Scientist: The target is a class I SAM-dependent methyltransferase from Geminicoccus: MSDDAFDRFERDVHDRLAPSYRDLFEPVTALAVEGLLDAAGVRPGGRHGDLACGSGIVALGALERGAEVEAFDLSPGMLAILHGRAPEIQVASASVERLPVEDRHFDTLTMSFGIGHLSAPDAAIAEARRVLKPGGRIALSWWSGPDENRVNGLFVDLIEELALTAPPDLLPPGPPIFRFADRKALVGLLDEAGFEDICLESLGFRHVVPAAADWWDIGQGAFARVSAILGAQSDAARERVRALFLERAETYRTGDGISIPIKFHLVSGSVSEADEGAA

The starting minibinder is: DAMDDVVLIIINEGINDDKELIELLKEDSEKNPDDKLVKALYESFKKLEGKGAKKKFIEATKELIKDAKAKGNPKEVIDLEGLLALIKYFPDN

Computed backbone of the complex, before any changes:
């Protein structure tokens, strides 16, 4: 099994791309903040945990709603960025598969676009259930498939049409890259962990960039698999792919620039009430 | 790595003044002599102690971020941006 090689690839590329991911892609991931907070039921005075928080846009949103916020990420640098923005948010460097938190601690949890990067997503969801109070709720977001989420999808189209590959030492074999684009898979994560009142909502938005080249830069800077495959091409081949990408991206031009369809899923679920379970 | 430890110690121990930060960098650079980033931070900050240190640390950290971006070292960029965010929280002196 090459899961360890794939886990290292995901972490190494994520670390390499982290500054560009924040700068180029955070405006896209920000589209999910209000929906996540609503789906989780974040409210004033509630105790909220943001899992795999990055630089903390969801944690900041929860704080703005008046929640007591704790945030968790493996990257101390990202936690420092968040702590500097809002020192009242408690941060801890931790894997979401093993949180340094006692049982039944949180009213609500969020995980924004994190679940698909985890080596053991079922362990993370079990851990989330452990730290939620009875009646507590989690909301997760993850991308829809490439046909609908076009920010990644145009790259997928070209990679497939041109049969672009990377050697295994640059792109190790791993789980299907769209495993959590499947709505049944997302619902199944929560259902198999014993969550109740599971809701799934799919949301669509348009992300407008000034030029097709800005979209190309998002793919280079934010999508680990795309970055690895394109990086494996010769300079001449990559420039040819870029030229074709820019041409196709122009078909998305509107009066405001290049309008990129964004699609993602929000899945949420509750832990049963203690009085209901205790009877 | 040593920079991860530095950032977490600042957060967990509530370090917020120039002398404590310089001492932390000194101790960590001595414990981790192979970590070039922490050593560079110590060498840069050790002469900036005193009145106005917060502003000087901010400017020095920004120059190191610029250098890290020019070298194409994204882990270093994130670590330094984290440090910068923490320093900006320090009280003025």
């Amino acid at each position: 099994m090459s899961d360890d090689a794939f886990d290292r690839f995901e972490r190494d590329v994520h670390d390499r791309l982290a500054p560009s991911y924040r700068d180029l892609f955070e405006p896209v991931t920000a589209l999910a903040v209000e929906g996540l907070l609503d789906a989780a039921g974040v409210r004033p005075g509630g105790r909220h945990g943001d899992l795999a928080c990055g630089s903390g846009i969801v944690a900041l949103g929860a704080l703005e709603r008046g929640a007591e916020v704790e945030a968790f990420d493996l990257s101390p640098g990202m936690l420092a960025i968040l702590h500097g923005r809002a020192p009242e948010i408690q941060v801890a460097s931790a894997s979401v598969e093993r949180l340094p938190v006692e049982d039944r601690h949180f009213d609500t949890l969020t995980m924004s676009f994190g679940i698909g990067h985890l080596s053991a997503p079922d362990a993370a969801i079990a851990e989330a259930r452990r730290v939620l109070k009875p009646g507590g709720r989690i909301a997760l977001s993850w991308w829809s498939g490439p046909d609908e989420n076009r920010v990644n999808g145009l790259f997928v189209d070209l990679i497939e049409e041109l049969a672009l590959t990377a050697p295994p030492d640059l792109l190790p074999p791993g789980p299907p890259i769209f495993r959590f684009a499947d709505r049944k898979a997302l619902v199944g994560l929560l259902d198999e962990a014993g969550f109740e009142d599971i809701c799934l909502e799919s949301l669509g938005f348009r992300h407008v960039v000034p030029a097709a080249a800005d979209w190309w830069d998002i793919g280079q800077g934010a999508f680990a698999r795309v970055s690895a495959i394109l990086g494996a091409q010769s300079d001449a081949a990559r420039e040819r792919v870029r030229a074709l990408f820019l041409e196709r991206a122009e078909t998305y031009r509107t009066g405001d620039g290049i309008s990129i369809p964004i699609k993602f899923h929000l899945v949420s679920g509750s832990v049963s009430e203690a009085d209901e379970g205790a009877a | 790595d040593a920079m991860d430890d530095v950032v977490l110690i600042i957060i967990n121990e509530g370090i917020n003044d120039d002398k404590e930060l310089i001492e932390l960098l000194k101790e960590d650079s001595e414990k981790n002599p192979d970590d070039k980033l922490v050593k560079a931070l110590y060498e840069s900050f050790k002469k900036l102690e005193g009145k106005g240190a917060k502003k000087k640390f901010i400017e020095a950290t920004k120059e190191l971020i610029k250098d890290a971006k020019a070298k194409g070292n994204p882990k270093e960029v994130i670590d330094l941006e984290g440090l910068l965010a923490l320093i900006k929280y320090f009280p003025d002196n």

Colleague: Every structure and binding outcome here is computed rather than measured.

Scientist: What happens to affinity when Asp4→Pro enters the binder's first helix?

Colleague: Predicted affinity falls. Asp4 rests against target Pro76, whereas the mutant cannot be placed reliably. The starting sequence remains the working design.

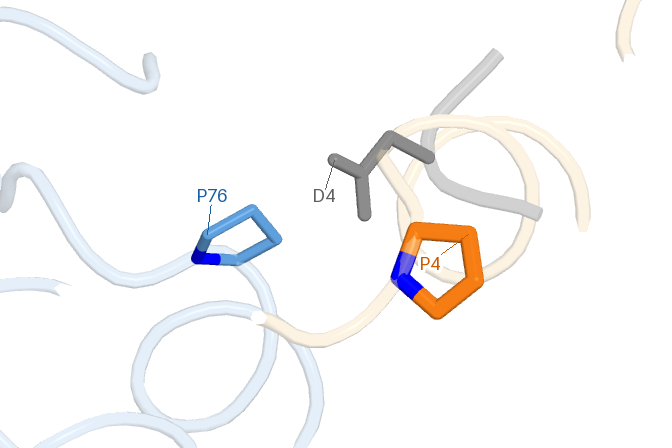
Binder Asp4→Pro beside target Pro76, with the old side chain gray, the new one orange and the target blue. Each close-up shows one of several predicted models, with close polar atoms joined by dashes; the description keeps to bonds found in a majority of the models.

Scientist: Where does Tyr89→Asn, in the binder's fifth helix, stand against the working design?

Colleague: Far ahead in predicted binding, so it is kept. Tyr89 lies against target Pro87; asparagine instead hydrogen-bonds to the backbone of target Gly84. Binder Glu81 also gains contact with target Ile81, suggesting that the shorter side chain lets the helix settle better.

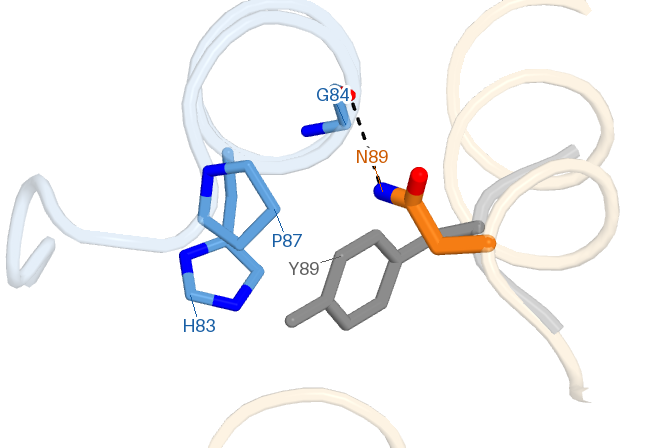
Binder Tyr89→Asn with target His83, Gly84 and Pro87.

Scientist: Does Ala85→Val, in the same helix, affect binding?

Colleague: It seems to: modelled binding weakens sharply. Alanine only grazes target Ala80, Ile81 and Gly84. Valine presses on the latter two, and binder Glu81 loses target Ile81, so space here is probably tight.

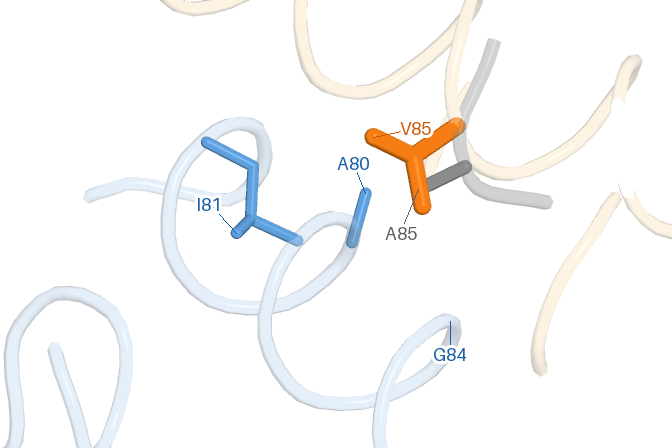
Binder Ala85→Val with target Ala80, Ile81 and Gly84.

Scientist: What happens to affinity with Ile78→Asp in that binder helix?

Colleague: It is predicted to fall steeply. Isoleucine covers target Ala18, Pro19, Gly77, Met78 and Ile81, while the mutant has no dependable placement. Burying a charge on this largely nonpolar patch is likely costly.

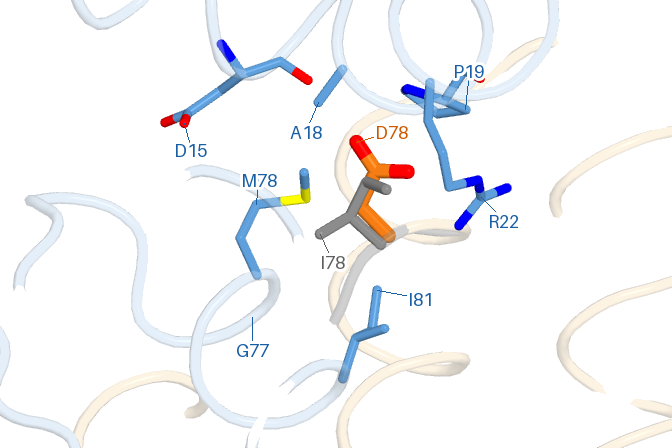
Binder Ile78→Asp, overlaid on the earlier design's pose, near target Ala18, Pro19, Gly77, Met78 and Ile81.

Scientist: Where does the binder's Asp4→Arg mutant stand?

Colleague: Far behind the working design in the predictions. A long, positive side chain replaces the short, negative one beside target Pro76, and how the mutant sits is uncertain.

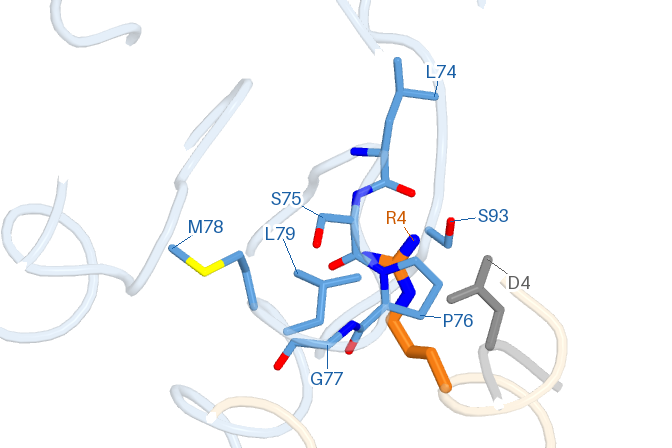
Binder Asp4→Arg, overlaid on the earlier design's pose, near target Ser75, Pro76 and Gly77.

Scientist: Tell me whether Ala85→Ser affects how the binder binds.

Colleague: Apparently so: computed binding weakens greatly. Alanine's light touch on target Ala80, Ile81 and Gly84 gives way to an unresolved arrangement. With both polar serine and nonpolar valine faring badly, size may be the constraint.

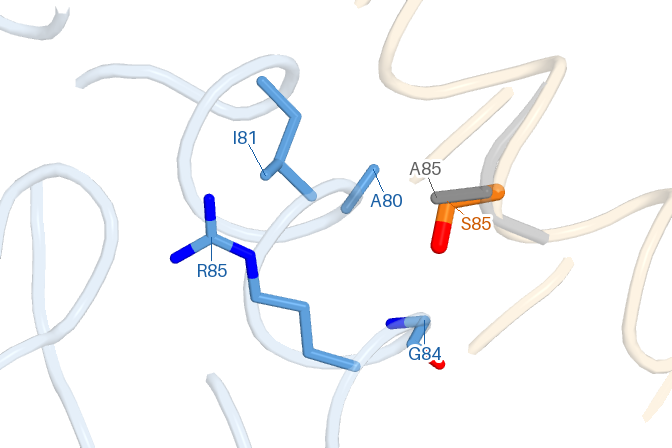
Binder Ala85→Ser, overlaid on the earlier design's pose, near target Ala80, Ile81, Gly84 and Arg85.

Scientist: What does Asp4→Leu do to the binder's affinity?

Colleague: Expected affinity drops sharply. Leucine might seem a natural partner for the nonpolar ring of target Pro76, which aspartate touches, but no convincing complex emerges.

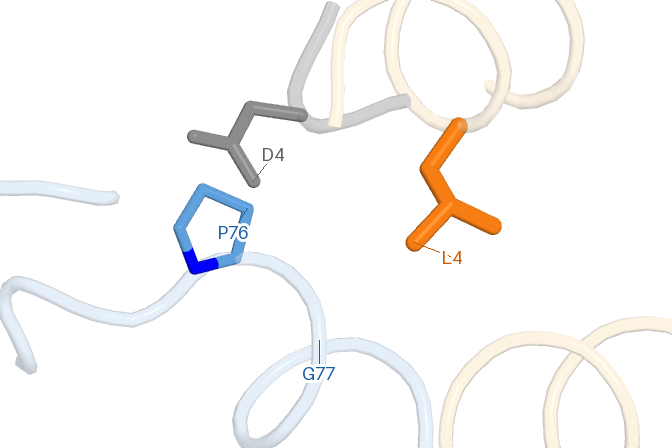
Binder Asp4→Leu, overlaid on the earlier design's pose, near target Pro76 and Gly77.

Scientist: How does Leu86→Phe, in the binder's fifth helix, compare with the working design?

Colleague: It is far behind in predicted binding. Leucine fits against target Ala80 and His83, whereas the mutant's position is unclear. The aromatic ring may be too bulky there.

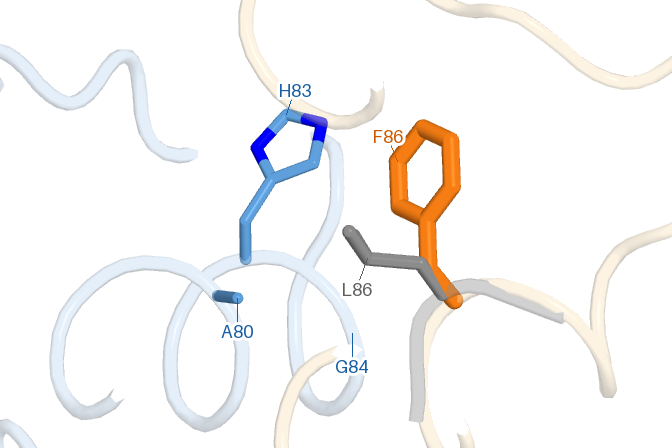
Binder Leu86→Phe, overlaid on the earlier design's pose, near target Ala80, His83 and Gly84.

Scientist: Does Leu8→Met, in the binder's first helix, affect binding?

Colleague: It seems to: predicted binding improves, and the substitution joins Asn89 in the working design. Leucine touches target Pro76 and Ser93; methionine here touches only Pro76. Its flexible, unbranched chain may fit more comfortably, though the contacts alone don't explain the gain.

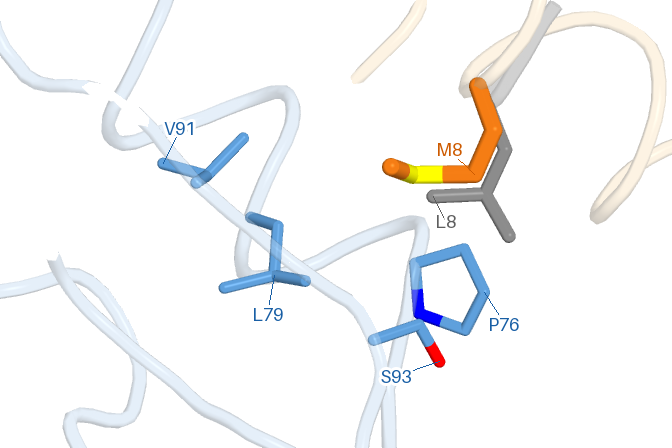
Binder Leu8→Met with target Pro76, Leu79, Val91 and Ser93.

Scientist: What happens to affinity when the binder takes Leu86→Ile?

Colleague: Modelled affinity falls. Isoleucine keeps target Ala80 but loses His83. Taken with phenylalanine, this suggests that leucine's shape matters beyond its being hydrophobic.

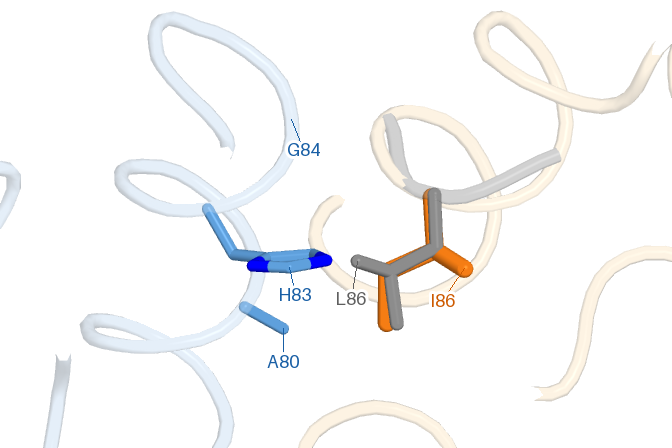
Binder Leu86→Ile with target Ala80, His83 and Gly84.

Scientist: Where does Asp4→Ser leave the binder?

Colleague: Behind the working design, by prediction. Serine retains the contact with target Pro76, so the missing negative charge may be what matters.

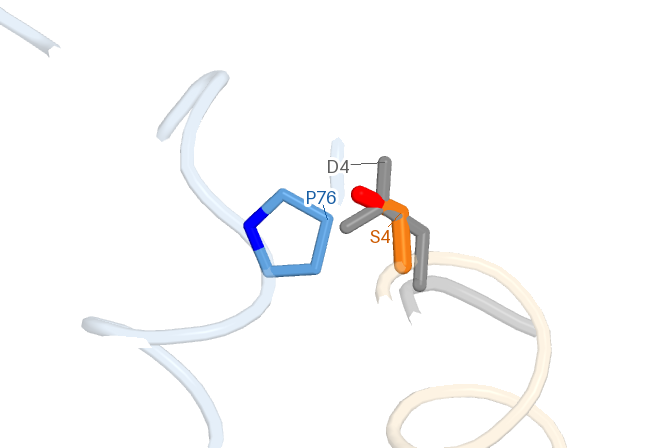
Binder Asp4→Ser beside target Pro76.

Scientist: Tell me whether Val7→Leu, in the binder's first helix, affects binding.

Colleague: It appears to: computed binding improves, so Leu7 is carried forward with Met8 and Asn89. Both side chains lie against target Pro76 and Ala80. The longer leucine perhaps fills that nonpolar space more snugly.

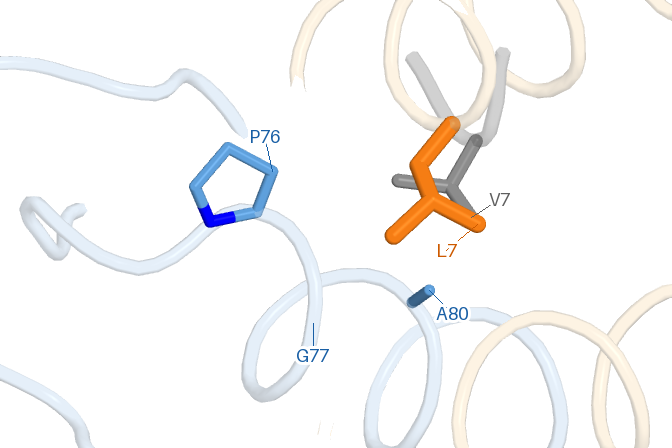
Binder Val7→Leu with target Pro76, Gly77 and Ala80.

Scientist: What happens to affinity with Pro74→Asp in the binder's fifth helix?

Colleague: Predicted affinity holds about steady, and the working design keeps proline. Both residues touch target Pro19, while aspartate trades target Arg16 for Ala18, apparently an even exchange.

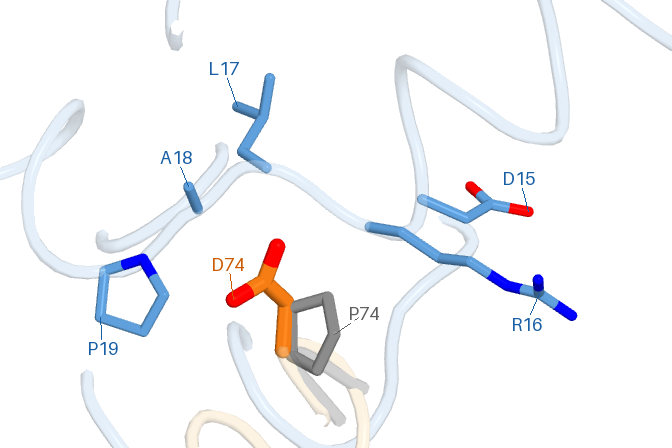
Binder Pro74→Asp with target Arg16, Ala18 and Pro19.

Scientist: Where does Lys75→Glu, next along the binder, stand?

Colleague: Far behind the working design in modelled binding. Lysine only brushes target Asp15, yet the mutant has no trustworthy placement. Charges act at a distance, so the substitution plausibly turns attraction into repulsion.

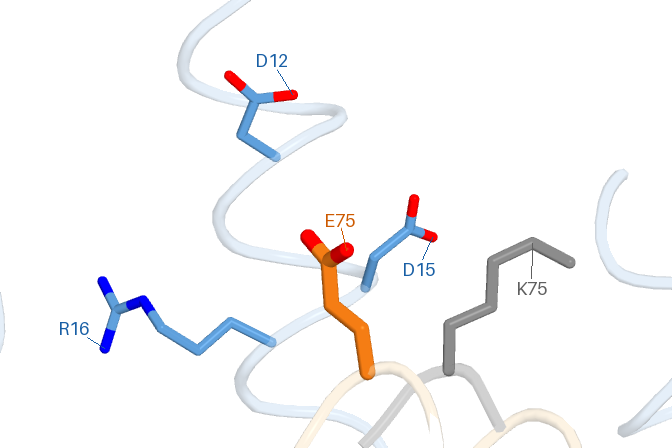
Binder Lys75→Glu, overlaid on the earlier design's pose, near target Asp12, Asp15 and Arg16.

Scientist: Does Asp4→Phe change how the binder binds?

Colleague: It seems to: predicted binding is much weaker. A large ring replaces the aspartate against target Pro76, and the complex is too uncertain to assign new contacts.

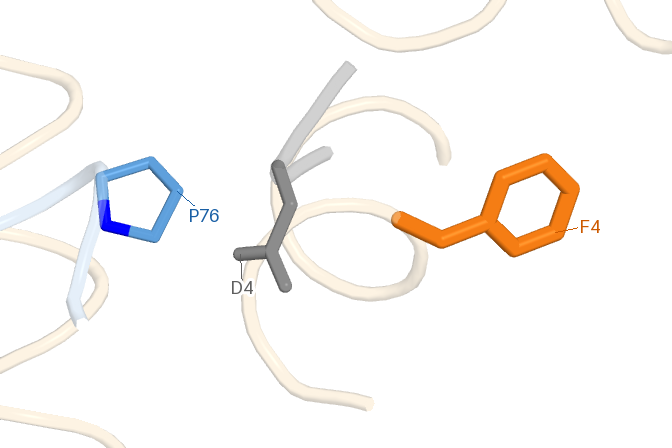
Binder Asp4→Phe, overlaid on the earlier design's pose, near target Pro76.

Scientist: What does Ile78→Pro in the binder do to affinity?

Colleague: Computed affinity falls steeply. Proline keeps target Ala18 and Pro19 but loses Gly77, Met78 and Ile81, and binder Pro74 loses target Pro19. Proline probably cannot span the patch and, lacking a backbone amide hydrogen, may also distort the helix.

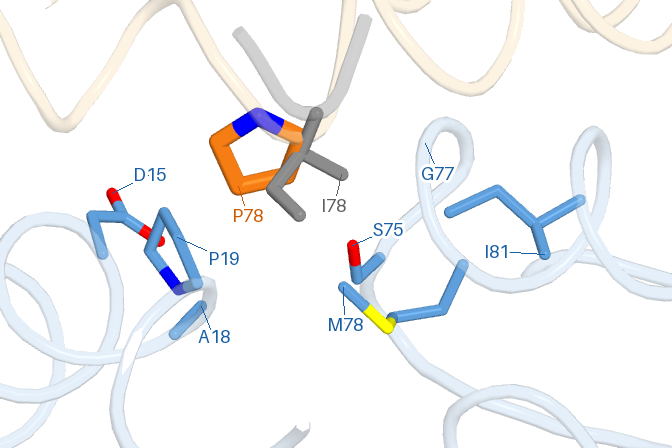
Binder Ile78→Pro with target Ala18, Pro19, Gly77, Met78 and Ile81.

Scientist: How does the binder's Asp4→Met mutant compare with the working design?

Colleague: It is predicted to be far behind. Methionine still touches target Pro76, so contacts don't explain the drop. Every substitution tried here removes a negative charge, which might stabilize the start of the helix.

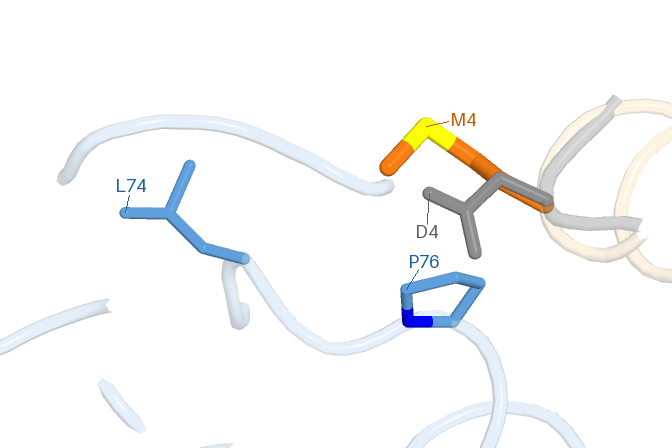
Binder Asp4→Met with target Leu74 and Pro76.

Scientist: Which design is best overall?

Colleague: The one combining Val7→Leu, Leu8→Met and Tyr89→Asn: DAMDDVLMIIINEGINDDKELIELLKEDSEKNPDDKLVKALYESFKKLEGKGAKKKFIEATKELIKDAKAKGNPKEVIDLEGLLALIKNFPDN

Its predicted binding is far better than the starting design's, and its interface is modelled with confidence. In this complex, binder Met8 reaches target Leu79 and Ser93 as well as Pro76.

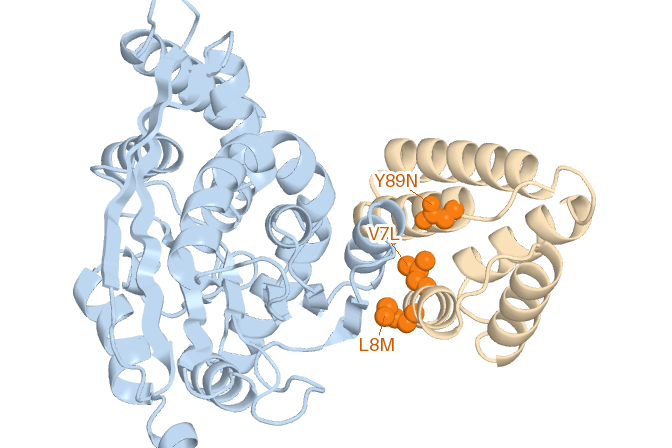
The whole final complex, with the target pale blue, the binder pale orange and side chains that differ from the start as orange spheres.

Scientist: What does this target want from a binder?

Colleague: The predictions favor closely fitted nonpolar side chains on two helices. On the first, binder Leu7 and Met8 gather around target Pro76, while binder Ile11 meets target Ala80, His83 and Val91. On the fifth, binder Ile78 spans the patch from target Ala18 to Ile81, binder Val77 rests on target Pro19, and binder Leu86 reaches target Ala80 and His83. Binder position 74 accepts proline or aspartate.

Among polar residues, they favor binder Asn89 for its hydrogen bond to the target's Gly84 backbone, Asp4 early in the binder's first helix, and a positive binder Lys75 near target Asp15. Binder Glu81 forms a salt bridge with target Arg22, though no mutant tests its contribution.

On the binder, the predictions argue against enlarging Ala85, reshaping Leu86, putting aspartate or proline at 78, reversing the charge at 75, or replacing Asp4.